Engineer: The binder covers a surface of CtsR, a transcriptional regulator from Syntrophomonadaceae, formed by two helices, a strand and the amino terminus.

The target sequence is: MKRSLADRIEQYIKVLIERSGNNQIEIQRSELSETFNCVPSQVSYVLGTRFTEKEGYYIESRRGGKGFVRITHFIKAEEQDIDIKELIHNIEKLLVEELLTEKEAELIKHIAVYILKDQDQETKNKLTRNLIEGIEGYCKHNFKKQK

The starting 94-residue minibinder is: NEIQRLQGQIRQVEAAIPVAEQILAMAYETKQAQLRAIKRKYGDSGEARRRSKRVNKIYKKKQQAVVRIIEALDAIHDSLQQQLERAEAEAAAQ

A model of the two together, with the target as the first chain:
């Protein structure tokens, strides 16, 4: 059976994520459209149907969604809840503010997924708040050291 | 025999497609790394814009070439599968 356009786009994005070393990539929708000589709606379709939270992916649009998407693959792609999504957002904010390195952000995300995956919602909320506070404390300490 | 030969060719093509996909990803990664280095060294200057245009032009040529190779490999795979099905049907009719 011939591979569909959607299959080709999906596989390419998975290869990019795999090669990234931190289970995430940032790419313009136009880059995908040009690579596959397709229309933007076809790219959006693949992102919406093949890269879902149920499949272990988290997608965020950056700077109003007009070009860039960020796609993150969670380790042990089991069902993810909203608490992990919120934690990842806070980690990415700290990375953009240069308060974490890429390696630090990757390590924290991996540990958080492992810790949170088998907890009830109340426990997840408590641990997420504690993790956010601890990460921010770490970043504050590192800022003083750099000076 | 023909069935064994076709099966061997199919395995080779199936192994080549992921390699070509890796090469395409590497080309994109190289472009992004070069653009980041340009921004670090030249900021938002005219030099940065000129160098970035050159990087993007080289990448575009490589991207198009690798995509054509992947499309050709997909077409060859489809053709070999059809030939194998035909050969298997002919053998079963004997």
């Amino acid at each position: 059976m011939k591979r569909s356009l959607a299959d080709r786009i999906e596989q390419y994005i998975k290869v990019l994520i795999e090669r990234s070393g931190n289970n995430q990539i940032e790419i313009q929708r136009s880059e995908l459209s040009e690579t596959f000589n397709c229309v933007p709606s076809q790219v959006s379709y693949v992102l919406g149907t093949r890269f879902t939270e149920k499949e272990g992916y988290y997608i965020e649009s950056r700077r109003g969604g007009k070009g860039f998407v960020r796609i993150t693959h969670f380790i042990k792609a089991e069902e993810q809840d909203i608490d992990i999504k919120e934690l990842i957002h806070n980690i990415e904010k700290l990375l953009v503010e240069e308060l974490l390195t890429e390696k630090e952000a990757e390590l924290i995300k991996h540990i958080a997924v492992y810790i949170l995956k088998d907890q009830d919602q109340e426990t997840k909320n408590k641990l997420t708040r504690n993790l956010i506070e601890g990460i921010e404390g770490y970043c504050k300490h590192n800022f003083k050291k750099q000076k | 025999n023909e069935i064994q030969r076709l099966q061997g060719q199919i395995r080779q093509v199936e192994a080549a497609i992921p390699v070509a996909e890796q090469i395409l990803a590497m080309a994109y990664e190289t472009k992004q790394a070069q653009l980041r280095a340009i921004k670090r060294k030249y900021g938002d200057s005219g030099e940065a814009r000129r160098r970035s245009k050159r990087v993007n032009k080289i990448y575009k040529k490589k991207q198009q070439a690798v995509v054509r190779i992947i499309e050709a490999l997909d077409a060859i795979h489809d053709s070999l599968q059809q030939q194998l099905e035909r050969a298997e049907a002919e053998a079963a009719a004997q």

Analyst: That surface mixes the target's greasy Tyr12, Leu16 and Ile27 with its charged Arg3, Arg8, Arg19 and Glu31. All structures and binding effects here are computed, not measured.

Engineer: Is binding preserved, improved or reduced following the binder substitutions Ala27 to Leu and Gln63 to Leu?

Analyst: Improved, in the prediction. Position 27, on the first helix, has no lasting target contact either way. On the second helix, Gln63 hydrogen-bonds to target Glu31 and Thr35, which leucine only grazes. Elsewhere, binder Ala25 and Tyr28 gain packing against target Val15 and Leu16, which may compensate. Neither substitution can take sole credit, and both enter the current lead.

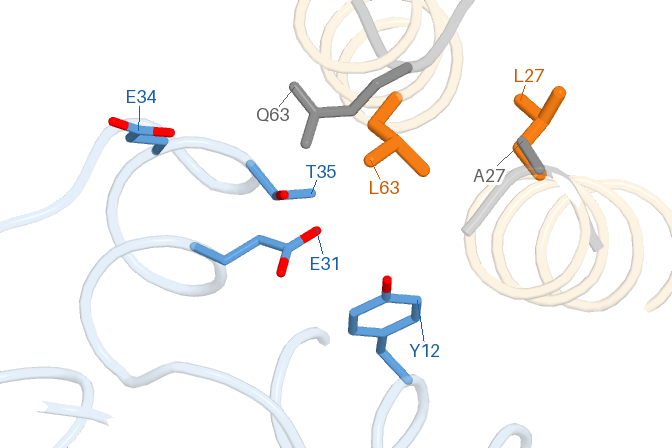
Ala27 to Leu and Gln63 to Leu, with old side chains gray, new ones orange, and target Tyr12, Glu31, Glu34 and Thr35 blue. In every panel, a dashed line is a polar contact in that particular model; the discussion ignores those that don't recur across predictions.

Engineer: Does Tyr28 to His with Val67 to Ile gain affinity?

Analyst: No, predicted affinity falls sharply. Tyr28 lies against target Leu16, Ile27 and Glu31 and hydrogen-bonds to the Glu26 backbone, while Val67 covers target Thr35 and Phe36. The new design cannot be placed reliably, so its contacts offer no explanation.

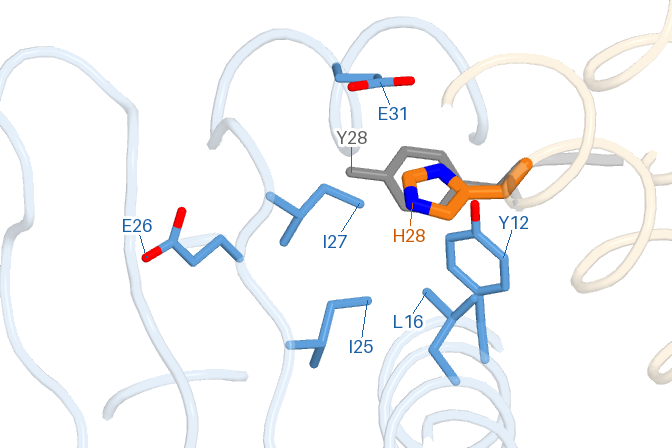
Tyr28 to His, overlaid on the earlier pose, with target Leu16, Glu26, Ile27 and Glu31.

Engineer: Briefly, how does His77 to Met change binding?

Analyst: It badly erodes modelled binding. This second-helix histidine only brushes target Met1, and methionine finds no stable partner. Binder Gln64 and Val67 both leave target Thr35, so the damage may be indirect.

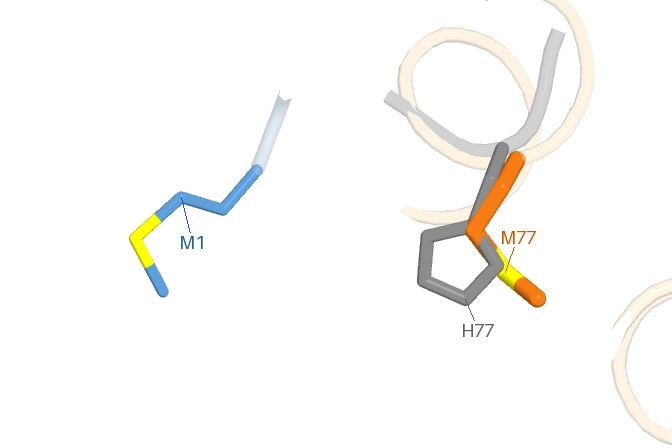
His77 to Met, with target Met1.

Engineer: Is binding preserved, improved or reduced after Tyr28 to Phe and Asp74 to Ser?

Analyst: Greatly reduced, as computed, and the binder shifts. Phenylalanine keeps hydrophobic packing but, lacking the hydroxyl, loses the bond to target Glu26. Serine gives up Asp74's salt bridges to target Arg3 and Arg8. Either polar loss could matter.

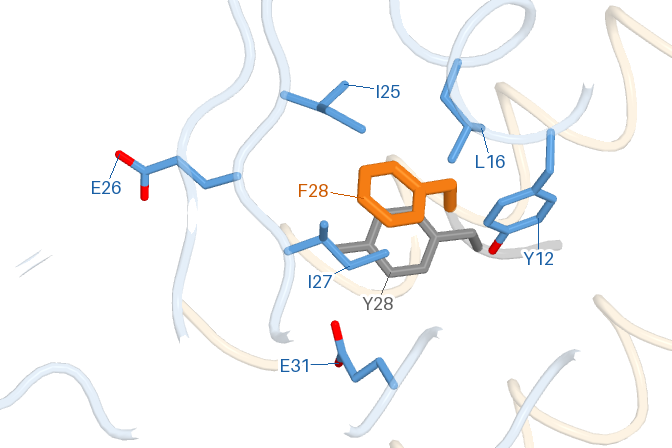
Tyr28 to Phe, with target Leu16, Ile25, Glu26 and Ile27.

Engineer: Is Leu24 to Tyr a gain-of-affinity substitution?

Analyst: No, expected affinity drops steeply. Leu24 rests on target Tyr12, and with tyrosine no dependable arrangement emerges. The larger, more polar ring may not fit there.

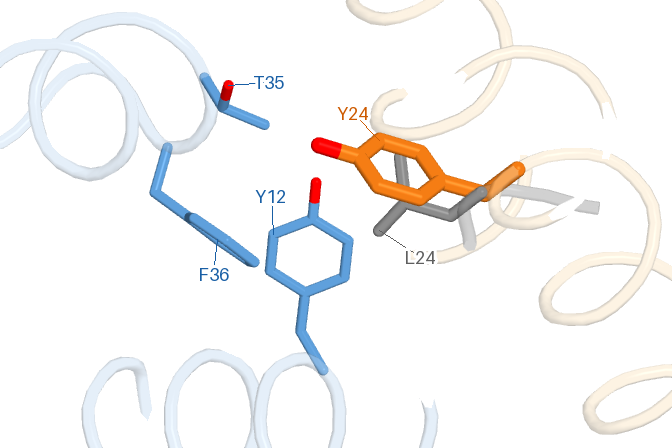
Leu24 to Tyr, overlaid on the earlier pose, with target Tyr12, Thr35 and Phe36.

Engineer: What does Glu21 to Tyr do?

Analyst: It boosts predicted binding. This first-helix glutamate pairs with target Arg3 and hydrogen-bonds to Gln11. Tyrosine instead packs against target Arg8, Gln11 and Tyr12, suggesting that a broad ring suits this patch better than a charge. Tyr21 joins Leu27 and Leu63 in the current lead.

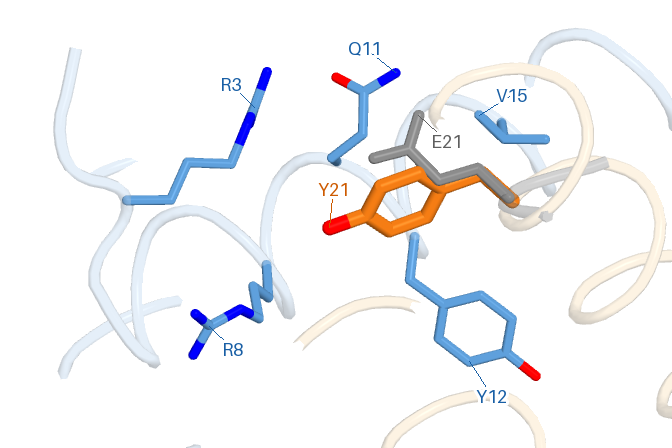
Glu21 to Tyr, with target Arg3, Arg8, Gln11 and Tyr12.

Engineer: Does Tyr21 to Trp with Lys31 to Tyr raise affinity?

Analyst: No, computed affinity is far lower. Tryptophan keeps tyrosine's partners and adds target Val15, but binder position 31 loses its salt bridge to target Glu31. The binder also moves, breaking Tyr28's hydrogen bond to the target backbone. Extra bulk or lost charge could be responsible.

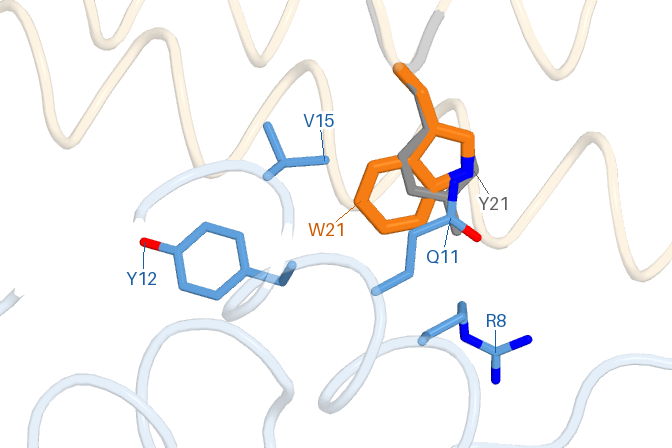
Tyr21 to Trp, the old binder overlaid on the new pose, with target Arg8, Gln11, Tyr12 and Val15.

Engineer: How does Ala25 to Phe change binding?

Analyst: It weakens modelled binding. Alanine sits against target Leu16, and phenylalanine also reaches Arg19. Binder Glu29, one helical turn away, loses its salt bridge and packing with that arginine, so the ring probably displaces a more useful interaction.

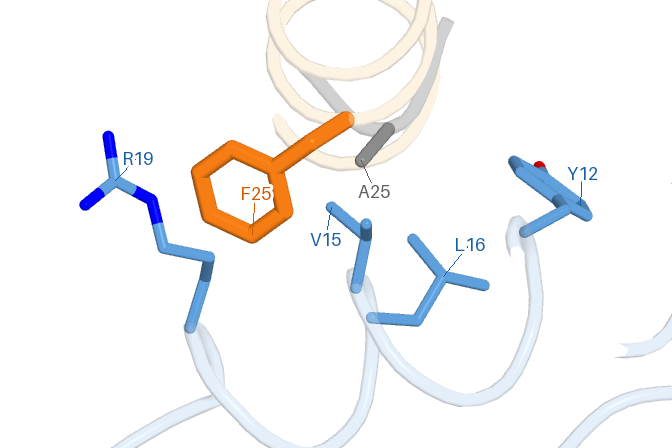
Ala25 to Phe, with target Leu16 and Arg19.

Engineer: Is binding preserved, improved or reduced following Gln22 to Asn and Glu71 to Met?

Analyst: Preserved, by prediction. The shorter amide still hydrogen-bonds to target Arg19, and methionine lies along target Arg8 as glutamate does. With no clear gain, neither is carried forward.

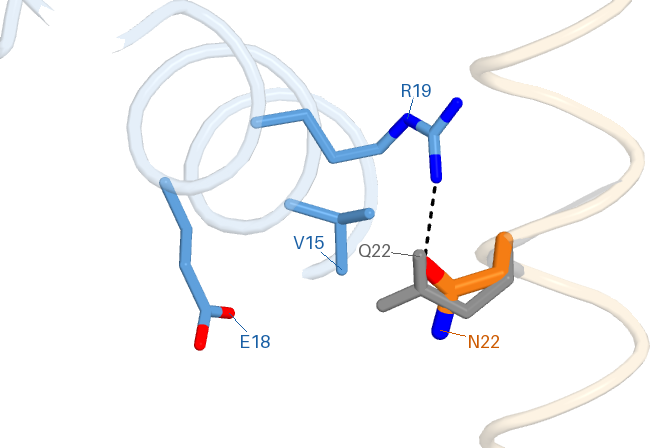
Gln22 to Asn, with target Val15, Glu18 and Arg19.

Engineer: Is there an affinity gain from Tyr21 to Phe with Lys31 to Ile?

Analyst: No, predicted affinity declines. Phenylalanine retains the packing on target Arg8, Gln11 and Tyr12, while uncharged isoleucine cannot bridge to target Glu31. That lost bridge is a plausible cause, though the missing hydroxyl may contribute.

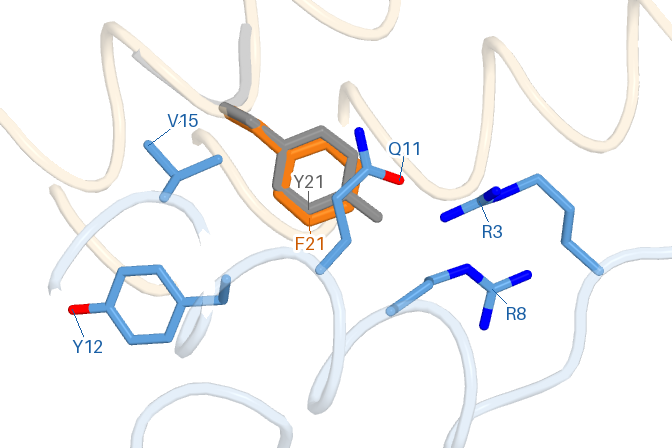
Tyr21 to Phe, with target Arg8, Gln11 and Tyr12.

Engineer: What do Tyr21 to Leu and Ala25 to Trp do to binding?

Analyst: They severely erode it in the model. Of tyrosine's target partners, leucine keeps only Gln11. Tryptophan spreads across target Val15, Leu16 and Arg19, and binder Glu29 loses its salt bridge, echoing the apparent crowding by Phe25.

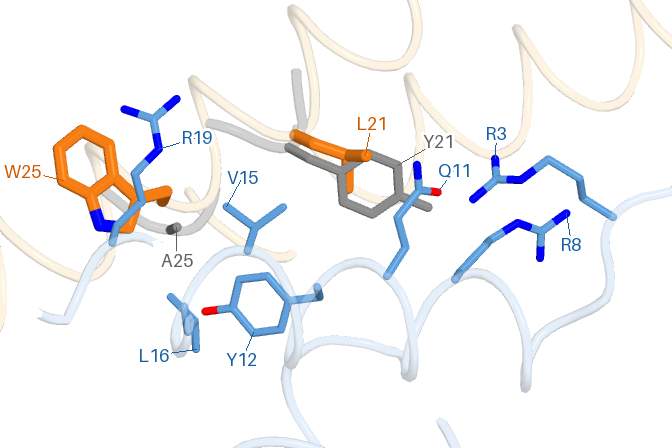
Tyr21 to Leu and Ala25 to Trp, with target Gln11, Val15, Leu16 and Arg19.

Engineer: Do Glu29 to Asp and Glu71 to Asp preserve, improve or reduce binding?

Analyst: They reduce computed binding. Asp29 keeps the salt bridge to target Arg19 but loses the packing, and binder Gln22 stops hydrogen-bonding to that arginine. Asp71 trades packing on target Arg8 for a salt bridge. Side-chain length may therefore matter alongside charge.

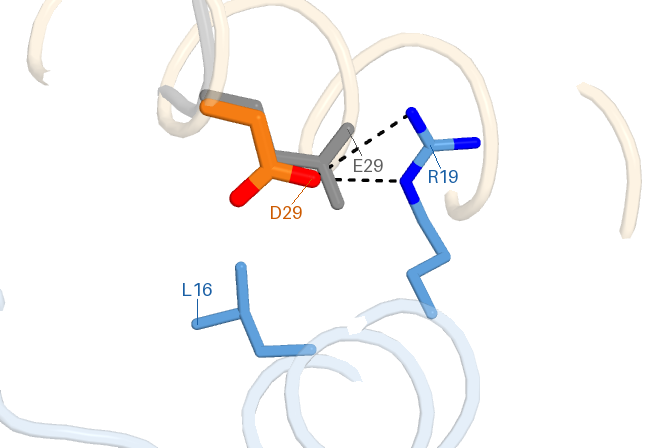
Glu29 to Asp, with target Leu16 and Arg19.

Engineer: Does Tyr21 to Ser with Lys60 to Tyr increase affinity?

Analyst: No, expected affinity plunges. Serine is probably too small to replace the ring against target Arg8, Gln11 and Tyr12, and position 60 loses a positive charge beside target Glu34. No trustworthy structure emerges to support either explanation.

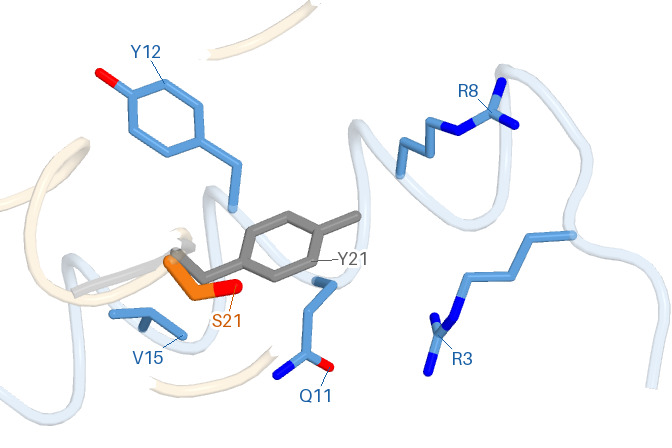
Tyr21 to Ser, overlaid on the earlier pose, with target Arg8, Gln11 and Tyr12.

Engineer: How do Tyr21 to Glu and Tyr28 to Trp affect binding?

Analyst: They greatly weaken predicted binding, leaving the binder's placement uncertain. An earlier lead docks with Glu21 and differs from this design only at position 28, which suggests tryptophan fits poorly in Tyr28's site by target Leu16 and Ile27.

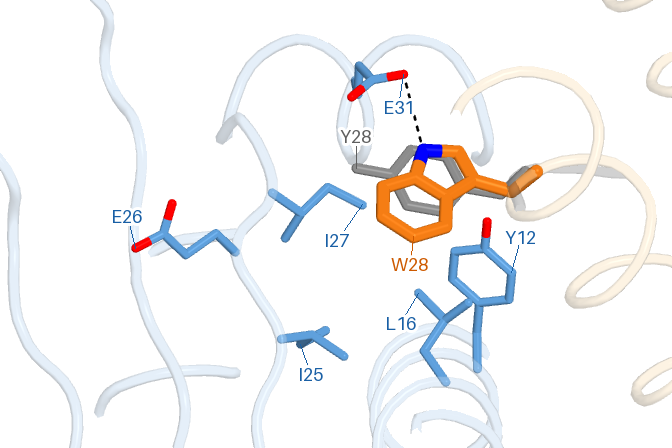
Tyr28 to Trp, with target Leu16, Glu26, Ile27 and Glu31.

Engineer: Is binding preserved, improved or reduced after Ala25 to Ile and Glu29 to Leu?

Analyst: Much reduced, as modelled. Isoleucine reaches beyond target Leu16 to Tyr12, Val15 and Arg19, but leucine abandons Glu29's hold on that arginine. Binder Tyr21 also leaves target Arg8. The added hydrophobic contact apparently cannot repay those losses.

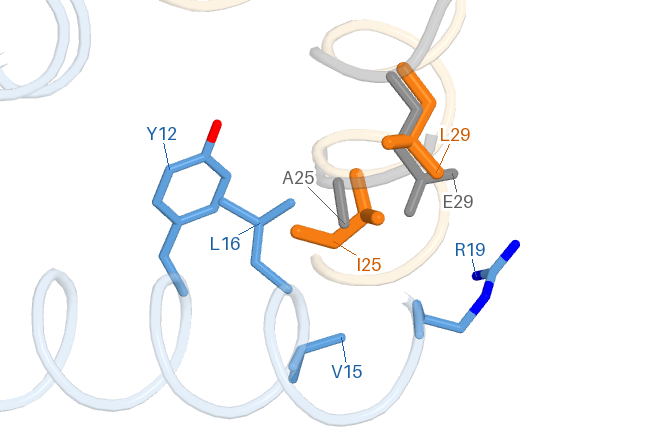
Ala25 to Ile and Glu29 to Leu, with target Tyr12, Val15, Leu16 and Arg19.

Engineer: Does Tyr21 to Glu with Asp74 to Trp gain affinity?

Analyst: No, predicted affinity falls a long way. Glutamate loses the ring's packing and merely skims target Val15. Asp74 lies against target Arg3 and bridges to Arg8, whereas tryptophan only grazes Arg3. Both substitutions may contribute.

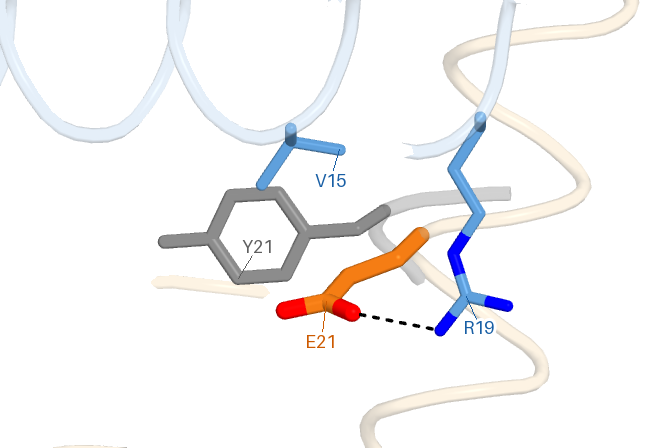
Tyr21 to Glu, the old binder overlaid on the new pose, with target Val15 and Arg19.

Engineer: Which design is best overall?

Analyst: The one carrying Glu21 to Tyr, Ala27 to Leu and Gln63 to Leu. Its predicted binding is far better than the starting design's, and its interface is modelled with confidence.

Its sequence is: NEIQRLQGQIRQVEAAIPVAYQILAMLYETKQAQLRAIKRKYGDSGEARRRSKRVNKIYKKKLQAVVRIIEALDAIHDSLQQQLERAEAEAAAQ

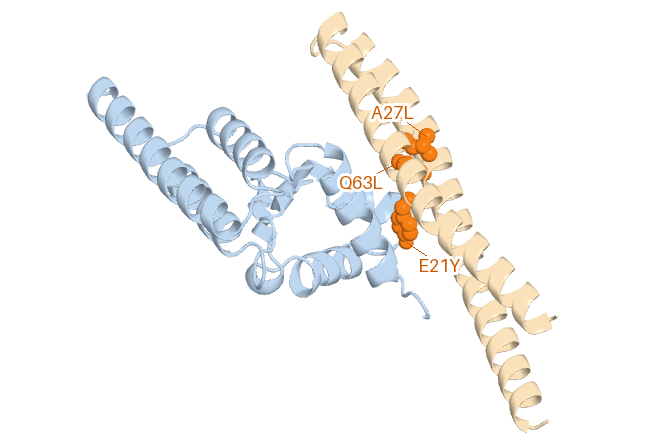
The final complex, with the target pale blue, the binder pale orange and the substituted side chains as orange spheres.

Engineer: What does this target want from a binder?

Analyst: On the binder's first helix, the predictions favor tyrosine at 21 against target Arg8, Gln11 and Tyr12, leucine at 24 on Tyr12, and a small alanine at 25 on Leu16. They also favor tyrosine at 28, which combines packing with a hydrogen bond to the target's strand. On the second helix, Val67 covers target Thr35 and Phe36.

Around that core, they favor complementary charges: binder Glu29 with target Arg19, binder Lys31 with target Glu31, and binder Asp74 with target Arg8. The case for these charges, and much of that for Tyr28, rests on paired substitutions and is less certain. The predictions argue against adding bulk at 24 or 25, dropping the ring at 21, swapping salt bridges for hydrophobic side chains, or assuming that a lightly touching residue such as His77 is free to change.